# Designing a minibinder for the bacteriocin-protection protein

Target sequence: MNKTNPKRAGEESEARVPTDLRKALATAPKAKAKWSDLTPIARRDFISWIDSAKQPETRRRRIEKACSMLAAGKRRPCCYSIVSFNLYTALAATPKAKAQWSDLTPIERRDLISWMDSAKQQRKAHKRRIEKACVMLAAGKRRP

Starting binder: PSEEIKKAIDEYIDEKEEELRKRLELVVEFAPELSDEQIEDMFEDPKDDGYDEIVAKLSDKGFSSEEWKEIYEYYRKKMKKRIKKLLKEIKSR

All structures and binding effects here are computed predictions, with no experimental measurements behind them.

## Phenylalanine 30 to alanine

What happens when the binder's first helix loses this ring? The mutation is predicted to impair binding. Phe30 lies against the target's Tyr88, Leu91, Ala92, Lys98 and Trp101, and the alanine variant cannot be placed reliably. A methyl group probably leaves too much of this largely nonpolar patch uncovered.

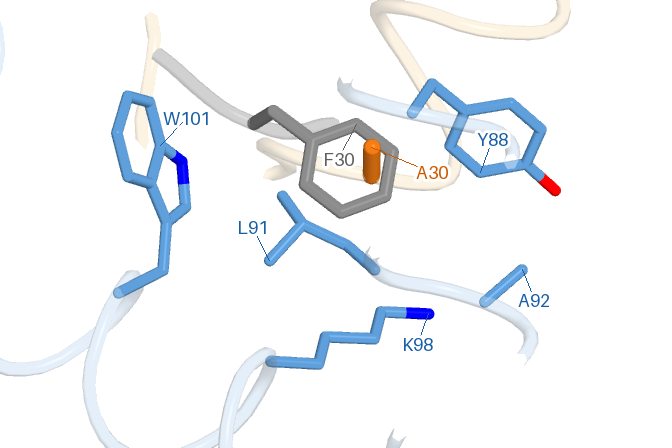
Phenylalanine 30 to alanine near target Tyr88, Leu91 and Trp101, with the old side chain gray, the new one orange and target residues blue. These views use one predicted model apiece and draw its polar contacts as dashes; the text goes by what most predictions agree on, which may be fewer bonds.

## Leucine 26 to alanine

How does alanine fare one turn earlier? It scores far below the parent, still the starting design. Leu26 rests on the target's Tyr88, and without it no dependable complex emerges, suggesting that this hydrophobic contact helps seat the helix.

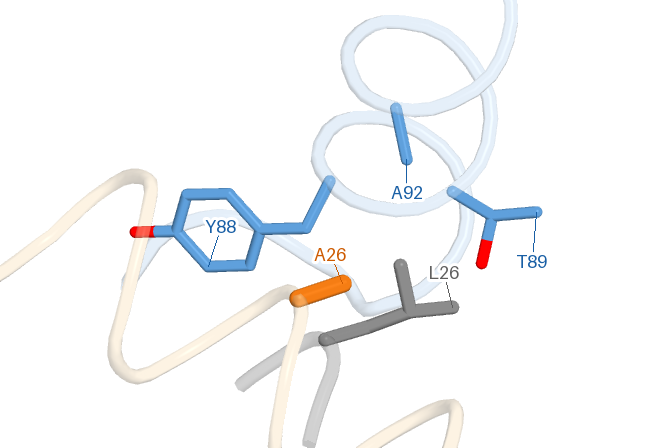
Leucine 26 to alanine beside target Tyr88, Thr89 and Ala92.

## Phenylalanine 43 to valine, tyrosine 51 to glutamine

What comes of replacing these rings in the second and third helices? The pair is predicted to improve binding and becomes the parent. Position 43 gives up its contact with the target's Phe85, while Gln51 reaches target Thr58, where the tyrosine had no lasting partner. The binder moves, and its Glu44 gains a backbone hydrogen bond to target Trp49. Neither mutation can be credited alone.

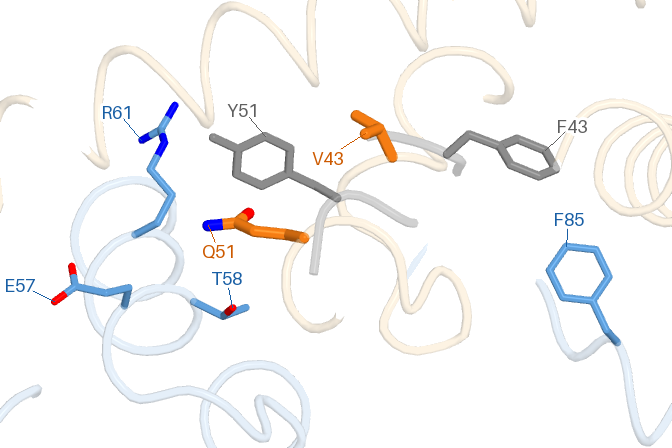
Tyrosine 51 to glutamine and phenylalanine 43 to valine, with target Thr58, Arg61 and Phe85.

## Valine 27 to isoleucine, methionine 42 to glutamine, lysine 47 to arginine, tyrosine 72 to phenylalanine

How do these conservative mutations act together? The variant is predicted to bind more tightly, and all are carried forward. Ile27 keeps the first helix's contact with target Phe85. Gln42 trades methionine's contacts with target Cys79 and Phe85 for hydrogen bonds to Ser81 and the Ile82 backbone.

As the binder resettles, loop position 47 leaves the like-charged target Lys120 for Trp49, Pro77 and Cys78. Phe72, in the fourth helix, adds target Glu57 to its Arg61 contact. Any of these could contribute.

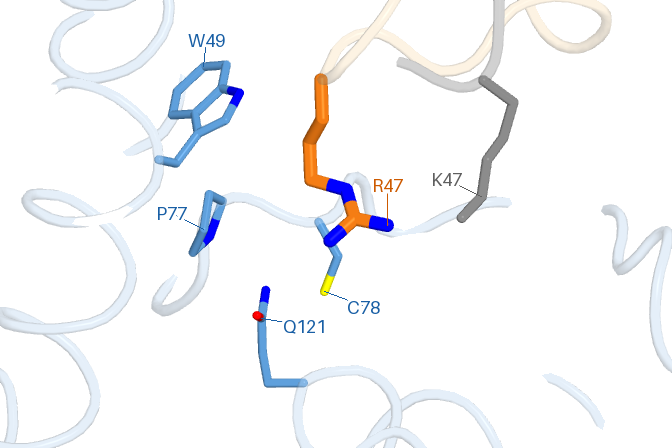
Lysine 47 to arginine near target Trp49, Pro77 and Cys78, with the old binder overlaid on the new pose.

## Arginine 23 to alanine, arginine 47 to leucine, aspartate 52 to asparagine, serine 59 to glutamine

What follows from this more neutral surface? The predicted effect is strongly negative, and the binder docks differently. Position 23, in the first helix, moves from target Phe85 to Thr89, and Leu47 keeps none of arginine's contacts. In the third helix, Asn52 hydrogen-bonds to target Gln55 but forfeits salt bridges with Arg61 and Arg62, while position 59 loses a faint touch on Gln55. The lost charge pairing is one plausible cause.

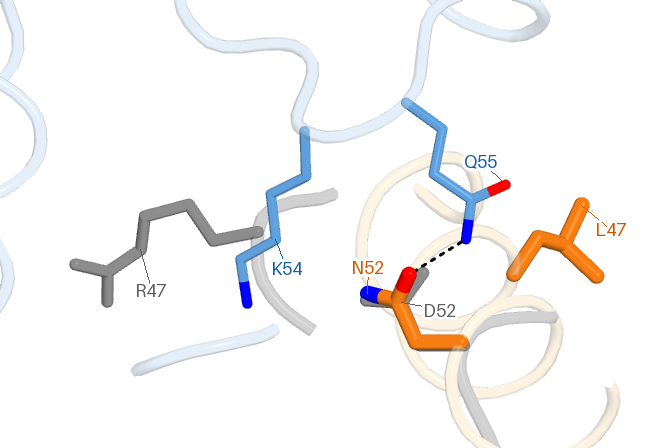
Arginine 47 to leucine and aspartate 52 to asparagine, with target Lys54 and Gln55 and the old binder overlaid on the new pose.

## Glutamate 29 to aspartate, with proline 32, arginine 47 and aspartate 52 each to asparagine

How do small polar residues fare here? They are predicted to impair binding severely, leaving no trustworthy placement. In the parent, Glu29 pairs with target Lys98, and loop residue Pro32 grazes Arg109. Shortening that acid while altering the contacts at 47 and 52 may remove too much support, though the causes cannot be separated.

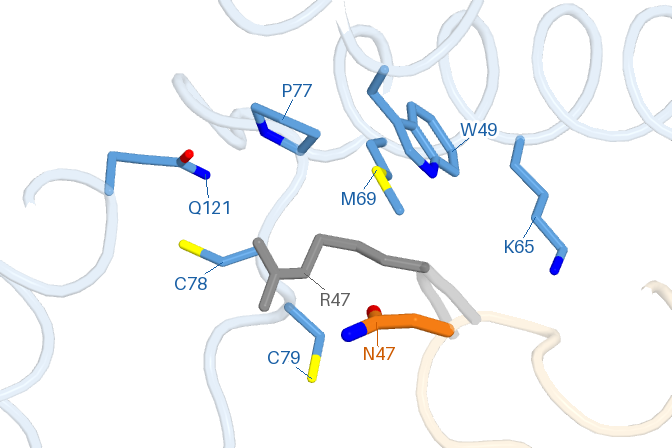
Arginine 47 to asparagine near target Trp49, Pro77 and Cys78, with the variant overlaid on the parent's pose.

## Arginine 23 to methionine

What does a long, uncharged side chain do at 23? It scores far below the parent. Methionine still touches target Phe85, so the local contact does not explain the drop. Farther away, the binder's Pro46 and Arg47 lose backbone hydrogen bonds to target Lys65 and Trp49, although Asp52 gains others.

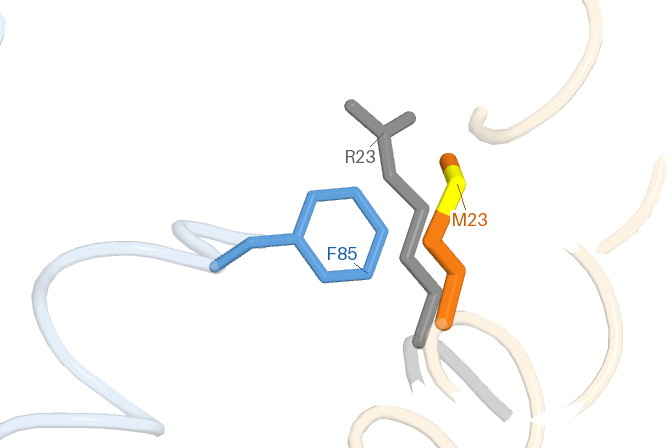
Arginine 23 to methionine beside target Phe85.

## Glutamine 42 to methionine

What if the second helix regains its methionine? The variant is predicted to bind much more weakly. Gln42 hydrogen-bonds to target Ser81 and the Ile82 backbone, whereas methionine only brushes Val83 and the binder slips. In this parent, the amide seems to suit the target loop's exposed polar groups.

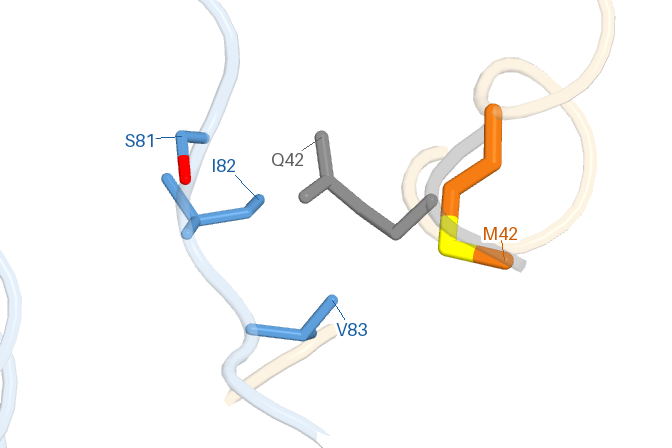
Glutamine 42 to methionine beside target Ser81, Ile82 and Val83.

## Arginine 23 to valine, leucine 34 to aspartate

How does this pair compare with the parent? Its predicted effect is sharply negative, with no reliable docking. Arg23 normally meets target Phe85, and loop residue Leu34 meets Ile82. A carboxylate would be a poor neighbor for isoleucine, but losing Arg23 was already costly alone.

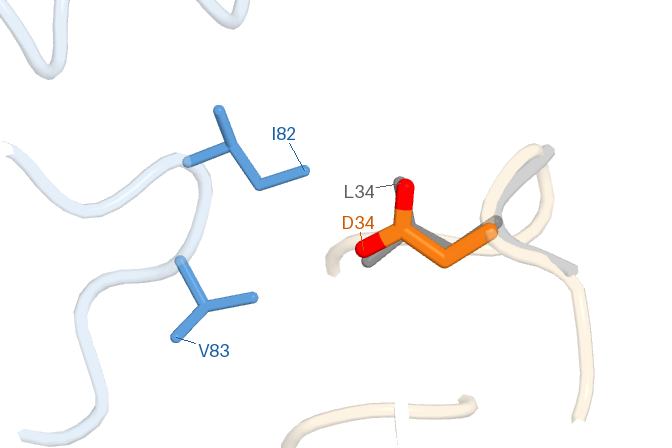
Leucine 34 to aspartate near target Ile82 and Val83, with the variant overlaid on the parent's pose.

## Glutamine 51 to tyrosine

What happens when the third helix regains its tyrosine? This is predicted to improve binding, and the variant becomes the parent. Gln51 touches target Arg61; tyrosine also hydrogen-bonds to it and covers Thr58, probably helped by its broad ring and hydroxyl. As the binder adjusts, its Glu44 gains a salt bridge to target Arg61, while Gln42 lets go of Ile82. A residue's worth evidently depends on its surroundings.

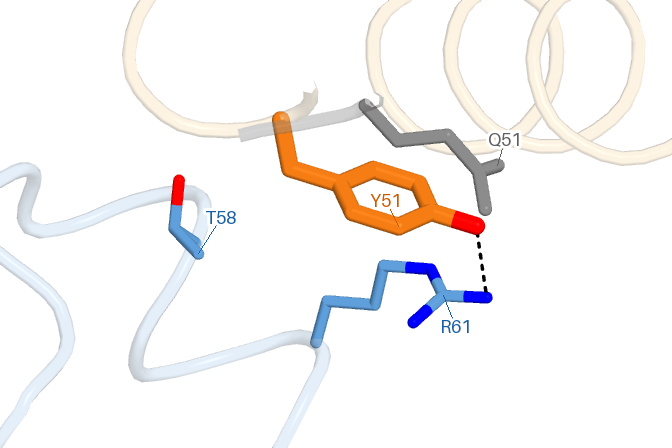
Glutamine 51 to tyrosine beside target Thr58 and Arg61.

## Phenylalanine 30 to tyrosine, proline 46 to serine, arginine 47 to aspartate, alanine 56 to tyrosine

What does this combination do? It scores well below the parent. Tyr30 keeps phenylalanine's contacts and adds a hydrogen bond to the target's Ala92 backbone, while Tyr56, like alanine, only skims Gln55. In the loop, Ser46 loses proline's contacts with target Trp49 and Tyr80, and Asp47 loses arginine's now faint ones. Nearby Glu44 sheds contacts too, which points tentatively to the loop.

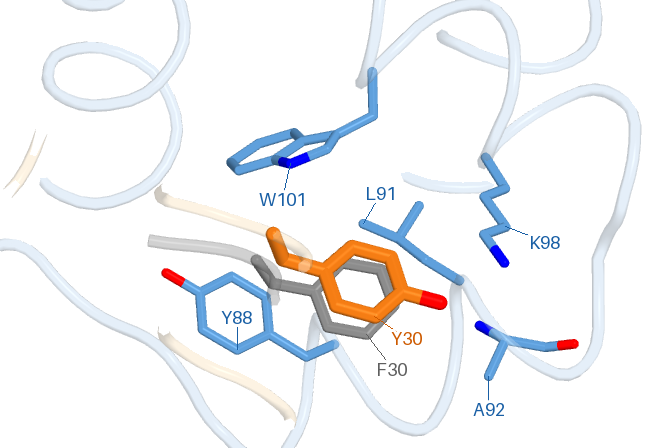
Phenylalanine 30 to tyrosine among target Tyr88, Leu91, Ala92, Lys98 and Trp101.

## Phenylalanine 30, proline 32 and phenylalanine 72 each to tryptophan, with aspartate 52 to alanine

How does the interface respond to these size changes? The design is predicted to bind far more weakly, and its position is uncertain. Tryptophans may crowd Phe30's patch or Phe72's place against target Glu57 and Arg61. Alanine also cannot reproduce Asp52's side-chain bonding around target Lys54, Gln55 and Thr58. No single cause is isolated.

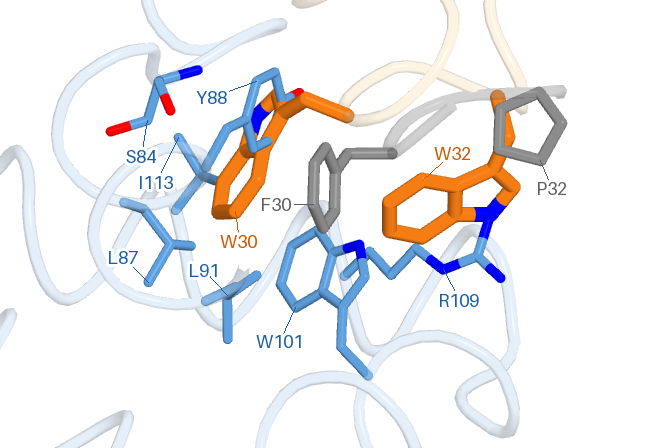
Phenylalanine 30 and proline 32 to tryptophan near target Tyr88, Trp101 and Arg109, with the variant overlaid on the parent's pose.

## Leucine 26 to glycine, proline 46 to methionine

What results from this helix and loop pairing? The predicted effect is heavily negative, and no convincing complex forms. Glycine removes Leu26's contacts with target Phe85 and Tyr88 and may loosen the helix, echoing the alanine trial. Replacing Pro46 could also disturb the fit against target Trp49 and Tyr80.

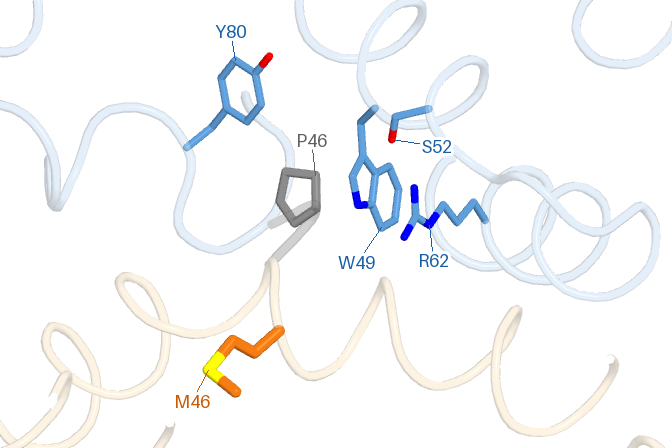
Proline 46 to methionine near target Trp49 and Tyr80, with the variant overlaid on the parent's pose.

## Glutamate 44 to isoleucine, lysine 69 to alanine

What happens without these charges in the second and fourth helices? Their removal is predicted to impair binding greatly. Glu44 forms salt bridges with target Arg61 and Lys65, and Lys69 with target Glu64; neither replacement keeps a lasting contact. The binder's Asp45 picks up target Lys65, apparently without making up the loss.

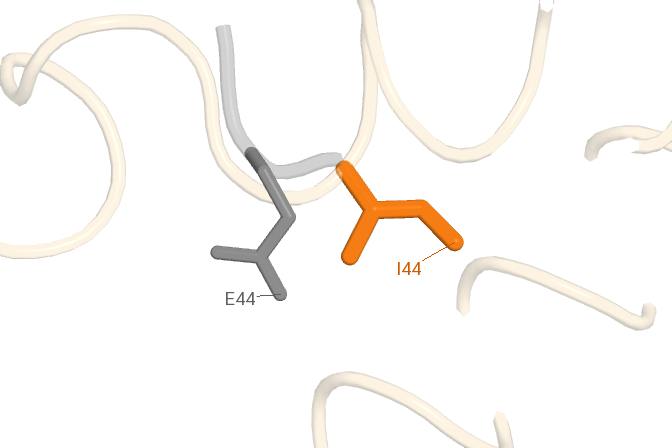
Glutamate 44 to isoleucine, with the old binder overlaid on the new pose and no target residue near enough to draw.

## Phenylalanine 30 to valine, aspartate 52 to glutamine

How do valine and glutamine serve here? The variant scores far below the parent and cannot be docked with confidence. Valine, like alanine, is probably too small for the patch around target Tyr88. Glutamine, longer and neutral, may also upset Asp52's hydrogen bonds.

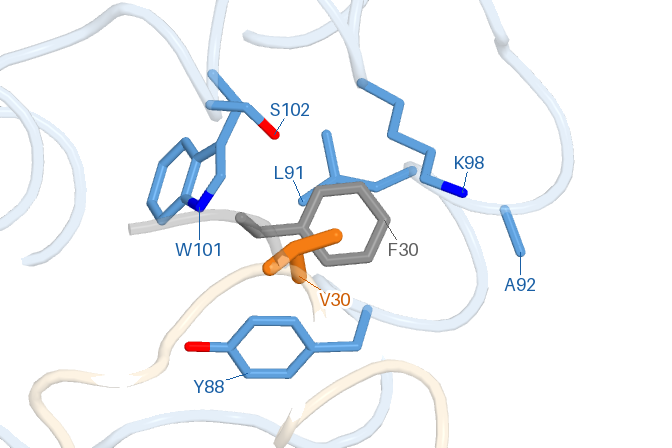
Phenylalanine 30 to valine among target Tyr88, Leu91, Ala92 and Trp101.

## Phenylalanine 72 to leucine

What does an aliphatic side chain do at 72? It is predicted to bind much more weakly. Phe72 lies against target Glu57 and Arg61, but leucine holds neither, and the binder's Glu44 loses its salt bridge to Arg61. The flat ring may help position that arginine.

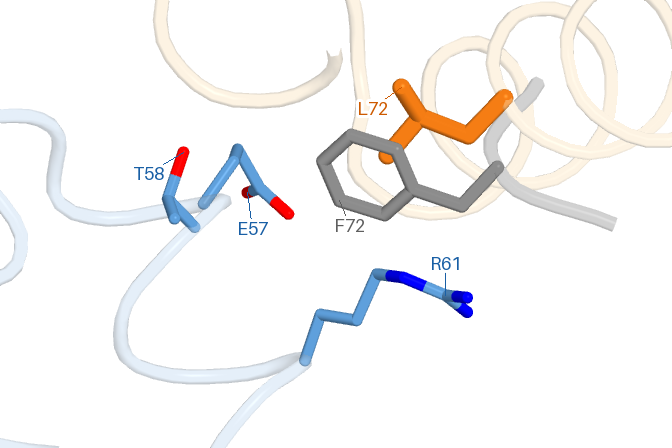
Phenylalanine 72 to leucine near target Glu57, Thr58 and Arg61.

## The final design

Which design comes out best? It is the parent formed by restoring Tyr51, predicted to bind far more tightly than the start. It carries the new residues Ile27, Gln42, Val43, Arg47 and Phe72.

Final sequence: PSEEIKKAIDEYIDEKEEELRKRLELIVEFAPELSDEQIEDQVEDPRDDGYDEIVAKLSDKGFSSEEWKEIFEYYRKKMKKRIKKLLKEIKSR

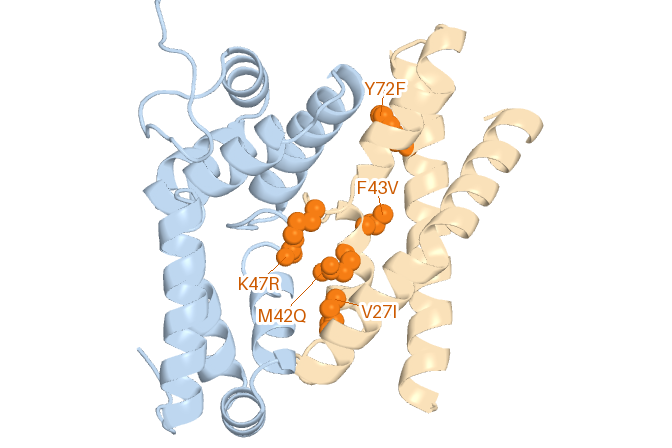
The final complex, with the target pale blue, the binder pale orange and side chains that differ from the start as orange spheres.

## What this target wants from a binder

The predictions favor hydrophobic side chains along the target's Phe85, Tyr88 and Leu91, especially the binder's Leu26 and Phe30, with Ile27 alongside. Around target Thr58 and Arg61, they favor the aromatic Tyr51 and Phe72. The best model also uses acidic Glu44 against target Arg61 and Lys65, Asp52 for hydrogen bonds, Lys69 against target Glu64 and Pro46 against target Trp49, though these were only changed in combinations.

Arg23 and Gln42 each score above methionine where tested, even though Gln42 is not a steady contact in the final model. The predictions argue against shrinking positions 26 or 30, replacing the ring at 72 with leucine, or stripping away the charges that pair with the target.